Mutations in a minibinder designed against the ATP-binding protein y4pL

The target was the insertion sequence ATP-binding protein y4pL from Magnetospirillum sp. SS-4.

Target sequence: MDAKISPQGVTIARDFTYRALRGLDRALFLKLGTCQWIRDHRHVILCGPTGIGKSWLACALGHKACREDISVLYQRVPRLFAALDLARGDGRYAKLLASLARPDLLILDDWGPQVMSADHRRDLMEIVEDRYGRGSLLITSQVPVNRWHEIVGDPTLADAILDRIVHAAYRIDLDGESMRKPQAGEELT

Starting binder sequence: MSEEFLKSEEFIETISEIVEEVQGDDILISMKNVKKAVEMLQNEYPDLTEEEALESIHDFLVDNKLL

Predicted starting complex, target first:
């Protein structure tokens, strides 16, 4: 999909591009906005420094996908794993895990840099395996992909998890000024 | 809409009520619910752009640890 994205979708994409997307060219952003990568069961990995707009971009892409009748869950990773921890204790683990497998797109926002617990790496493996070949992931992280083995922590499980994610992923490294706190006297345009 | 309004107690309270209504007891954040919240917020404040509504709801979710 190109410049024929709906006026509202183009407006969101255009405004976000001008403010936050140093390192993400307009053509790539519009291509992501077509949502074809989701229909192809491909993934997107957004890496870049804290405050560069990764979470906002993920939210905007998720909202655009939802406007295209794609089912989307959007979860920050620390919050998601805390919810899974509680679900293990109160007997709702299987139901919660099934809910993560169902949407066309699962957005996992703010992964890393903390090394995963044994429970959380097993949780991630279940999520990735249940979705393999059937559902798309959008993952944001301040940690570059080549250091993700360090986050997972178990070499064997890390290989299994990352092979299922990275092989099918468009990898995008964002580079630019932070959106959270404009410098005095200048603002991103 | 002005930045002062978008940070006002009245506006944030309206977002809180809308998010509570669309989210109910759900633990997970669906973009269907976010989209519904955006629509409800724009119905309440017709001059609010979709981008302003989405950003305000996203900020609310982050600020209140719902995301």
């Amino acid at each position: 999909m190109d410049a024929k994205i709906s006026p509202q979708g183009v407006t969101i994409a255009r405004d976000f591009t001008y403010r936050a997307l140093r390192g993400l060219d307009r053509a790539l952003f519009l291509k992501l906005g077509t949502c074809q990568w989701i229909r192809d069961h491909r993934h997107v990995i957004l890496c870049g420094p804290t405050g560069i707009g990764k979470s906002w971009l993920a939210c905007a892409l998720g909202h655009k996908a939802c406007r295209e009748d794609i089912s989307v869950l959007y979860q920050r990773v620390p919050r998601l794993f805390a919810a899974l921890d509680l679900a293990r204790g109160d007997g709702r683990y299987a139901k919660l895990l099934a809910s993560l497998a169902r949407p066309d797109l699962l957005i996992l926002d703010d992964w890393g840099p903390q090394v995963m617990s044994a429970d959380h790496r097993r949780d991630l493996m279940e999520i990735v395996e249940d979705r393999y070949g059937r559902g798309s992931l959008l993952i944001t992280s301040q940690v570059p992909v080549n250091r993700w083995h360090e986050i997972v922590g178990d070499p064997t499980l890390a290989d299994a998890i990352l092979d299922r994610i990275v092989h099918a992923a468009y990898r995008i490294d964002l580079d630019g000024e932070s959106m959270r706190k404009p410098q005095a006297g200048e603002e991103l345009t | 809409m002005s930045e002062e309004f978008l940070k006002s107690e009245e506006f944030i309270e309206t977002i809180s009520e809308i998010v509570e209504e669309v989210q109910g007891d759900d633990i997970l954040i669906s973009m269907k619910n976010v989209k519904k919240a955006v629509e409800m917020l724009q119905n309440e404040y017709p001059d609010l752009t979709e981008e302003e509504a989405l950003e305000s709801i996203h900020d609310f979710l982050v600020d209140n640890k719902l995301l």

All structures here were computed, and every effect on binding is an estimate that has not been checked by experiment.

1. For the L54I and E55Y variant, the predicted strength of binding fell sharply. Both positions lie in the binder's fourth helix, where Leu54 had rested against target Trp56, Cys59 and His63, and Glu55 had touched Trp56. The variant could not be placed reliably on the target. Isoleucine branches close to the backbone and tyrosine adds a bulky ring, so either might have spoiled the fit around Trp56, but their effects could not be separated. The starting binder remained the current lead.

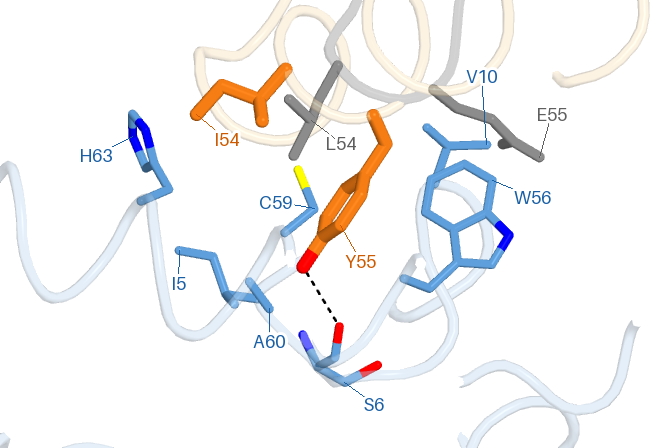
The L54I and E55Y mutations near target Trp56, Cys59 and His63, with old side chains in gray, new ones in orange and target residues in blue. In every panel, a dashed line is a polar contact in that particular model; only those that persist from model to model count as bonds in the text.

2. With E51V in the binder, predicted affinity increased relative to the current lead. Glu51, also in the fourth helix, had touched target Trp56 and Asp15, bringing one negative charge close to another. Valine kept the contact with Trp56 and met target Val10 and Thr11. The gain probably came from relieving the repulsion and offering a small nonpolar group to these neighbors. E51V was carried forward.

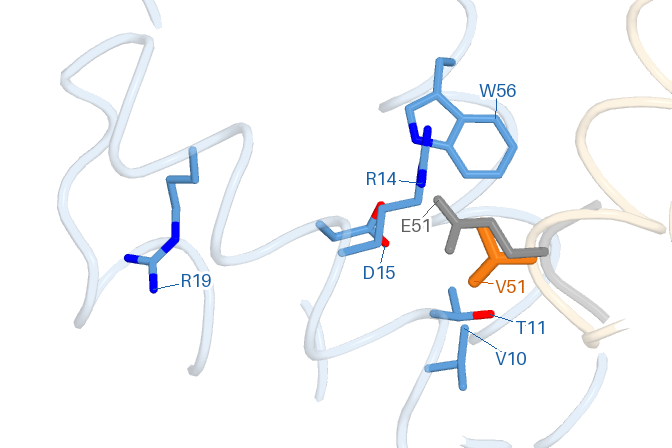
The E51V mutation with target Val10, Thr11, Asp15 and Trp56.

3. In the K65G variant, modeled recognition of the target was much poorer than in the current lead. Lys65, in the binder's C-terminal loop, had hydrogen-bonded to target Arg79 through its backbone, and glycine did the same. Elsewhere, binder Leu67 gained a backbone hydrogen bond to target Arg76, while binder Val51 lost touch with Trp56. These changes hardly account for so large a decline, although glycine may have made the loop more flexible and costlier to order. The mutation was discarded.

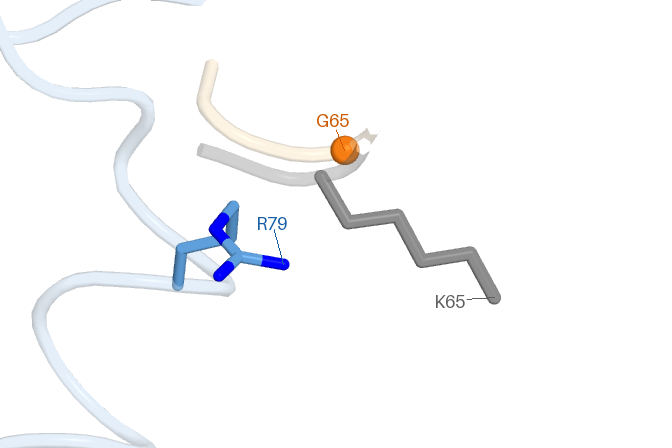
The K65G mutation beside target Arg79.

4. The L28G variant was compared with the current lead, and its computed binding was far inferior. Leu28 projected from a binder loop into a largely hydrophobic patch formed by target Leu73, Gln75, Leu96 and Leu100. With glycine there, no dependable bound arrangement emerged. Leucine is well suited to shielding other leucines from water, and removing its side chain likely took away a principal anchor. Leu28 was retained.

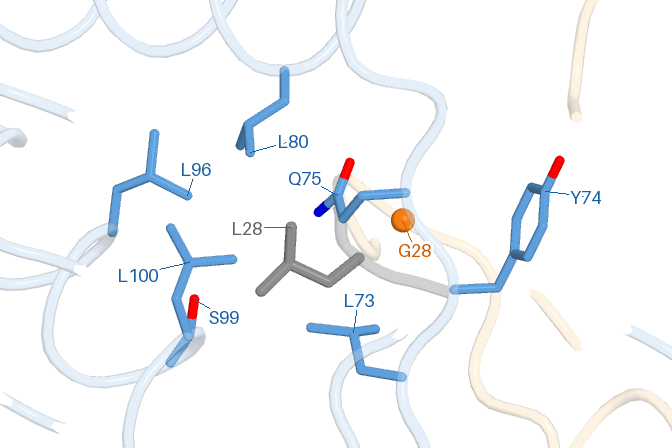
The L28G mutation facing target Leu73, Gln75, Leu96 and Leu100.

5. The predicted effect of E55D on binding was strongly unfavorable. Glu55 had lain against target Trp56, whereas the aspartate variant yielded no trustworthy complex. Aspartate preserves the charge but is shorter by a methylene group, leaving less nonpolar surface to meet an aromatic ring, and it is also less suited to a helix. Either property could have contributed. The current lead was unchanged.

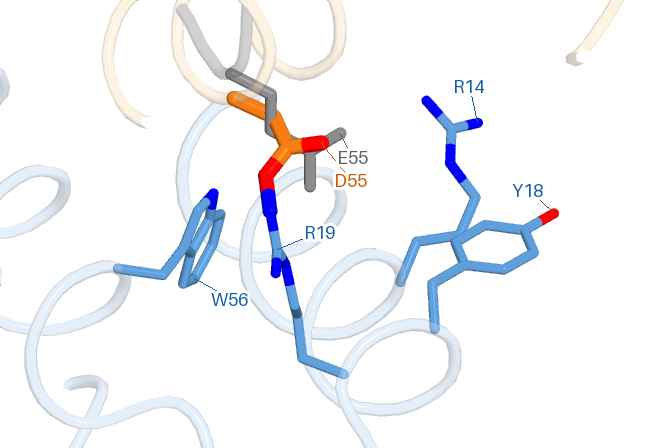
The E55D mutation near target Arg14, Tyr18, Arg19 and Trp56.

6. In the E55Q and D59V variant, predicted recognition of the target was better. Gln55 maintained the contact with target Trp56, although binder Val51 no longer reached that ring. Position 59, farther along the binder's fourth helix, made no persistent contact as either aspartate or valine. Glutamine offers the length of glutamate without its charge, consistent with the idea that reach mattered at position 55. Each mutation removed a negative charge, however, and the benefit could not be assigned to either alone. Both joined E51V in the current lead.

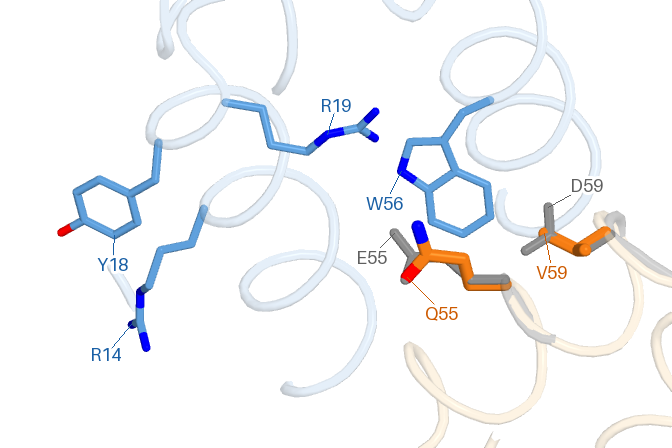
The E55Q and D59V mutations, with target Arg14, Tyr18, Arg19 and Trp56.

7. For the I29T and V51E variant, the expected strength of binding dropped steeply. In the binder loop, Ile29 had formed a backbone-to-backbone hydrogen bond with Tyr74 on a target strand, and its backbone had also bonded to Gln75. Threonine kept only the link to Tyr74. The restored Glu51 gave up valine's contact with target Thr11 and merely grazed Ala13 and Thr17. Binder His58 also left Tyr74 and hydrogen-bonded to target Ser55 instead, while binder Leu67 lost its contact with Arg76. Design 2 suggested that returning to glutamate carried a cost, but the share due to the more polar threonine was unknown. Neither mutation was kept.

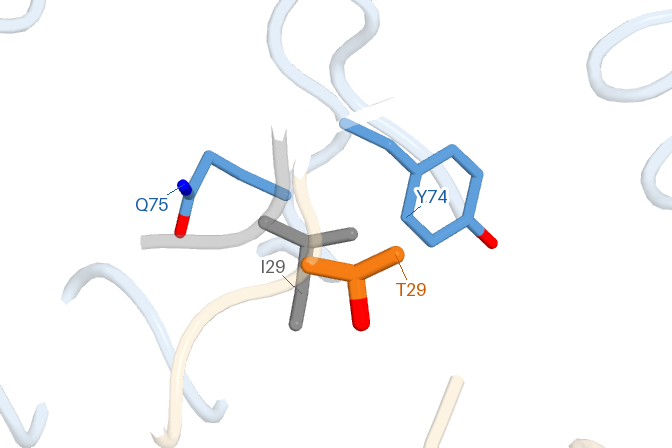
The I29T mutation alongside target Tyr74 and Gln75.

8. With E50L and L67G in the binder, computed affinity decreased relative to the current lead. Glu50, in the fourth helix, had touched target His63 and formed a salt bridge with Arg67. Leucine preserved the His63 contact but could not pair with the charge. At the binder's C-terminus, Leu67 had leaned on target Tyr74 and Arg76 and bonded to Arg79 through its backbone, whereas glycine made only a backbone-to-backbone hydrogen bond with Arg76. The binder moved, its His58 parting from Tyr74 and its Lys65 settling against Arg79. Losing the salt bridge or the nonpolar cover on Tyr74 could each explain the decline, and both mutations were dropped.

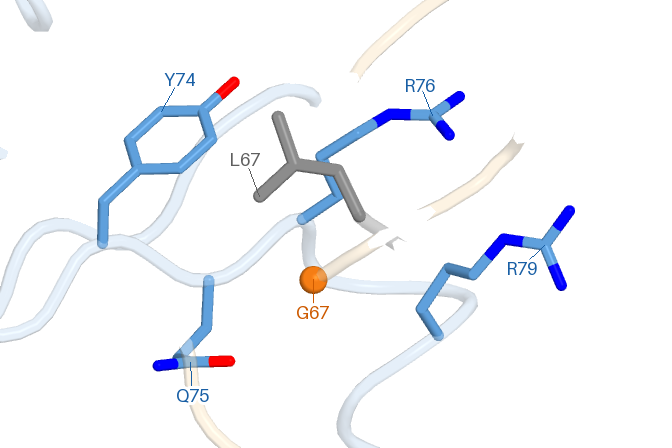
The L67G mutation near target Tyr74, Arg76 and Arg79.

9. In the L28V and L67I variant, predicted recognition of the target was far poorer than in the current lead. Binder Leu28 had occupied the patch around target Leu73, Leu96 and Leu100, and binder Leu67 had covered Tyr74 and Arg76. The variant had no well-defined position on the target. Both replacements are hydrophobic, which suggested that side-chain shape mattered at one or both sites. A valine too short for the patch would fit the result with L28G, but isoleucine could also have been responsible. Both leucines stayed.

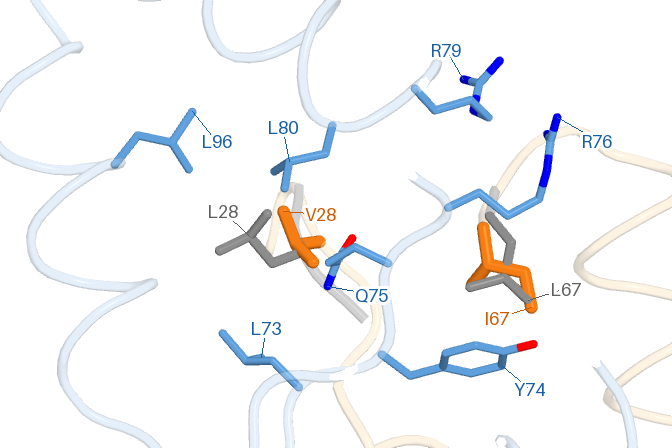
The L28V and L67I variant superimposed on the earlier design's pose, with target Leu73, Tyr74, Arg76 and Leu96.

10. K65G, now in a binder carrying E55Q and D59V, was set against the current lead, and its modeled binding proved far inferior. As in design 3, the backbone hydrogen bond to target Arg79 survived. This time binder His58 ceased to lie against target Tyr74. Because the secondary changes differed between the two designs, a general loosening of the C-terminal loop seemed a likelier cause than any particular lost contact, though this remained conjecture. Lys65 was retained.

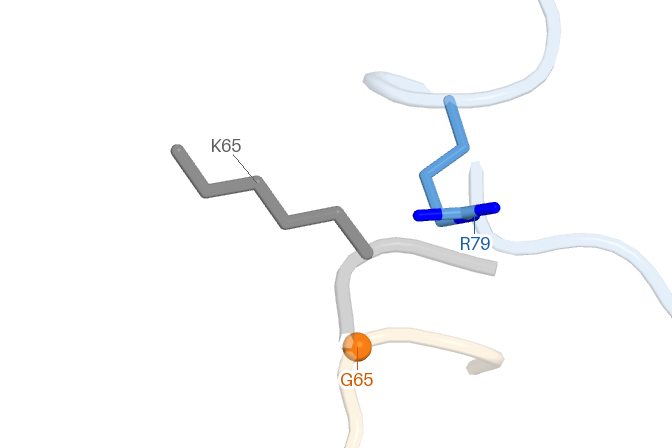
The K65G mutation and target Arg79.

11. The predicted effect of I29V on binding was unfavorable. Valine reproduced the backbone hydrogen bonds that Ile29 had made with target Tyr74 and Gln75, but the binder sat differently, and its Lys65 came to rest against Arg79. No lost contact explained the result. The extra carbon of isoleucine may have helped to seat this loop, which would also be consistent with the threonine variant in design 7. The current lead kept Ile29.

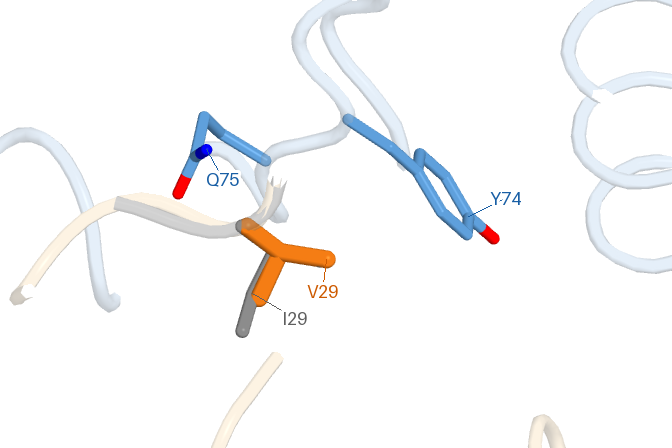
The I29V mutation next to target Tyr74 and Gln75.

12. In the K35A variant, computed recognition of the target was better. Lys35, in the binder's third helix, had pressed against target Cys66 and Arg67, whereas alanine only brushed His63 and Cys66. The binder resettled, and target Gln75 exchanged partners: it lost its contact with Leu28 and its bond to Ile29 but gained hydrogen bonds to the backbones of binder Ile27 and Leu66. Ile27 also reached target Ala83. Removing a long, positively charged side chain from beside an arginine plausibly eased crowding or repulsion and allowed this new fit. K35A was added to the current lead.

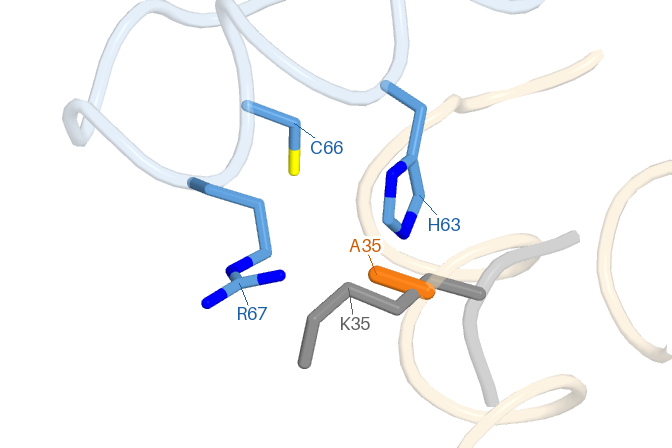
The K35A mutation opposite target His63, Cys66 and Arg67.

13. For the K32L variant, the predicted strength of binding shrank greatly. Lys32, also in the third helix, had made only glancing contact with target Cys66, and leucine touched Cys66 and Val72 just as lightly. The binder nevertheless changed position. Its Leu28 regained target Gln75, but Leu54 lost Cys59, His58 lost its hydrogen bond to Tyr74, and Leu66 lost its bond to Gln75. A hydrophobic group at this margin apparently added little while disturbing more central interactions. The mutation was not adopted.

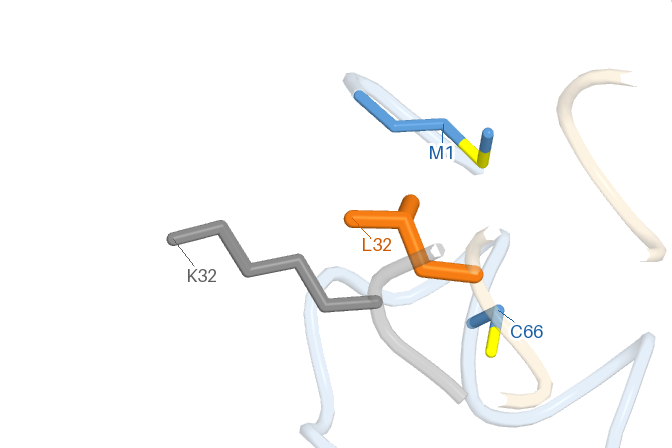
The K32L mutation near target Met1 and Cys66.

14. With H58A in the binder, predicted affinity decreased sharply relative to the current lead. From the fourth helix, His58 had nestled among target Ser55, Trp56, Cys59 and Tyr74 and hydrogen-bonded to the tyrosine. The alanine variant gave no credible bound structure. Histidine supplies both a flat ring and polar nitrogen atoms, and a methyl group presumably could neither fill the site nor satisfy Tyr74. His58 remained.

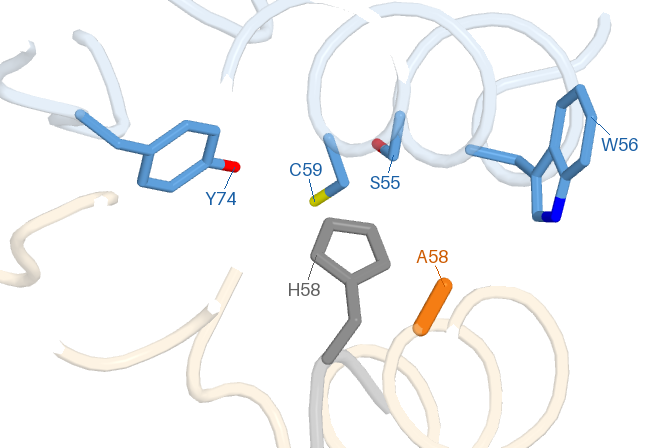
The H58A mutation among target Ser55, Trp56, Cys59 and Tyr74.

15. In the H58V variant, modeled recognition of the target was much poorer than in the current lead. Valine still touched target Ser55 and Cys59 but lacked histidine's contacts with Trp56 and Tyr74, including the hydrogen bond. The binder was displaced, separating its Met31 from Tyr74, Leu54 from Cys59 and Leu66 from Gln75. Together with H58A, this suggested that a small nonpolar group was insufficient here, without showing whether the ring or its hydrogen bond mattered more. Histidine was kept.

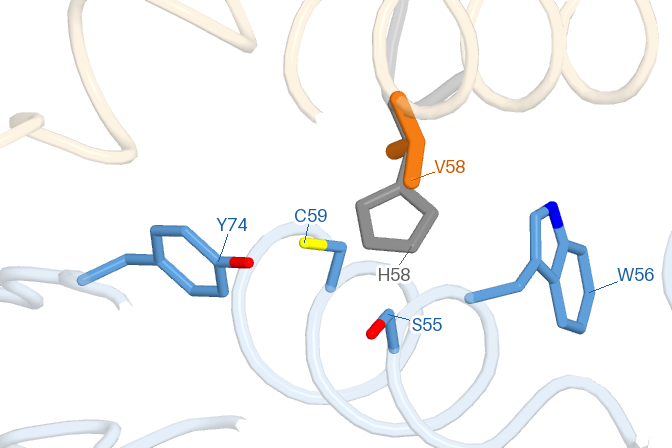
The H58V mutation with target Ser55, Trp56, Cys59 and Tyr74.

16. The E52L variant was compared with the current lead, and its predicted binding was essentially indistinguishable. Neither glutamate nor leucine at this position in the fourth helix engaged the target consistently, which probably explained the tolerance. Unlike the charge removal at neighboring position 51, this one offered no evident benefit, and it was not carried forward.

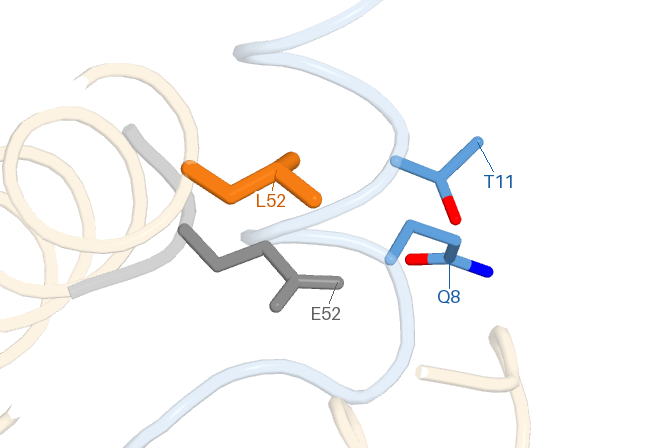
The E52L mutation, with target Gln8 and Thr11.

The best binder overall was design 12, which combined K35A, E51V, E55Q and D59V and was predicted to bind far better than the starting binder.

Final binder sequence: MSEEFLKSEEFIETISEIVEEVQGDDILISMKNVAKAVEMLQNEYPDLTEVEALQSIHVFLVDNKLL

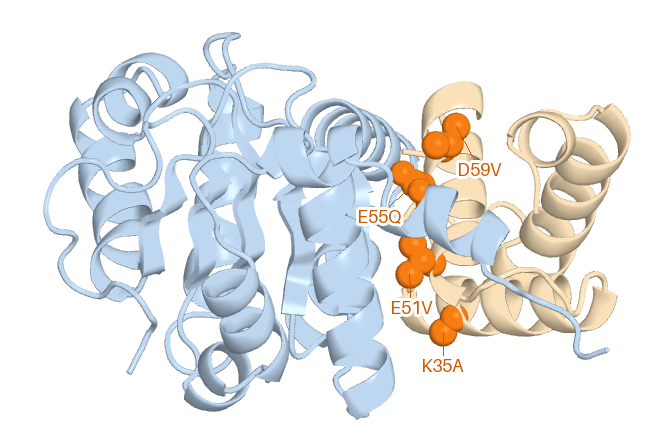
The whole final complex, with the target in pale blue, the binder in pale orange and side chains that differ from the start as orange spheres.

Against this target, the predictions favored a binder that gripped the strand around Tyr74 and laid a helix across Trp56, Cys59 and His63. On the strand side, binder position 28 called for leucine to meet target Leu73, Leu96 and Leu100, and position 29 did best with isoleucine, whose backbone paired with Tyr74. Binder Met31, never varied, paired its backbone with target Val72 and also touched the adjacent helix. The backbones of binder Ile27, Lys65 and Leu66 bonded to target Gln75 and Arg79, while binder Leu67 covered Tyr74 through Arg76.

In the binder's fourth helix, the models favored histidine at position 58, bridging target Trp56 and Tyr74, and a small uncharged residue at 51. The best design also held leucine at 54, glutamate at 50 paired with target Arg67, and glutamine at 55, which touched Trp56 and hydrogen-bonded to target Thr17; the individual value of these residues was not isolated. In the third helix, alanine was preferred to lysine at 35. The predictions argued against like charges near target Asp15 or Arg67, shortened side chains at binder positions 28, 29, 55 and 58, glycine at 65 and leucine at 32.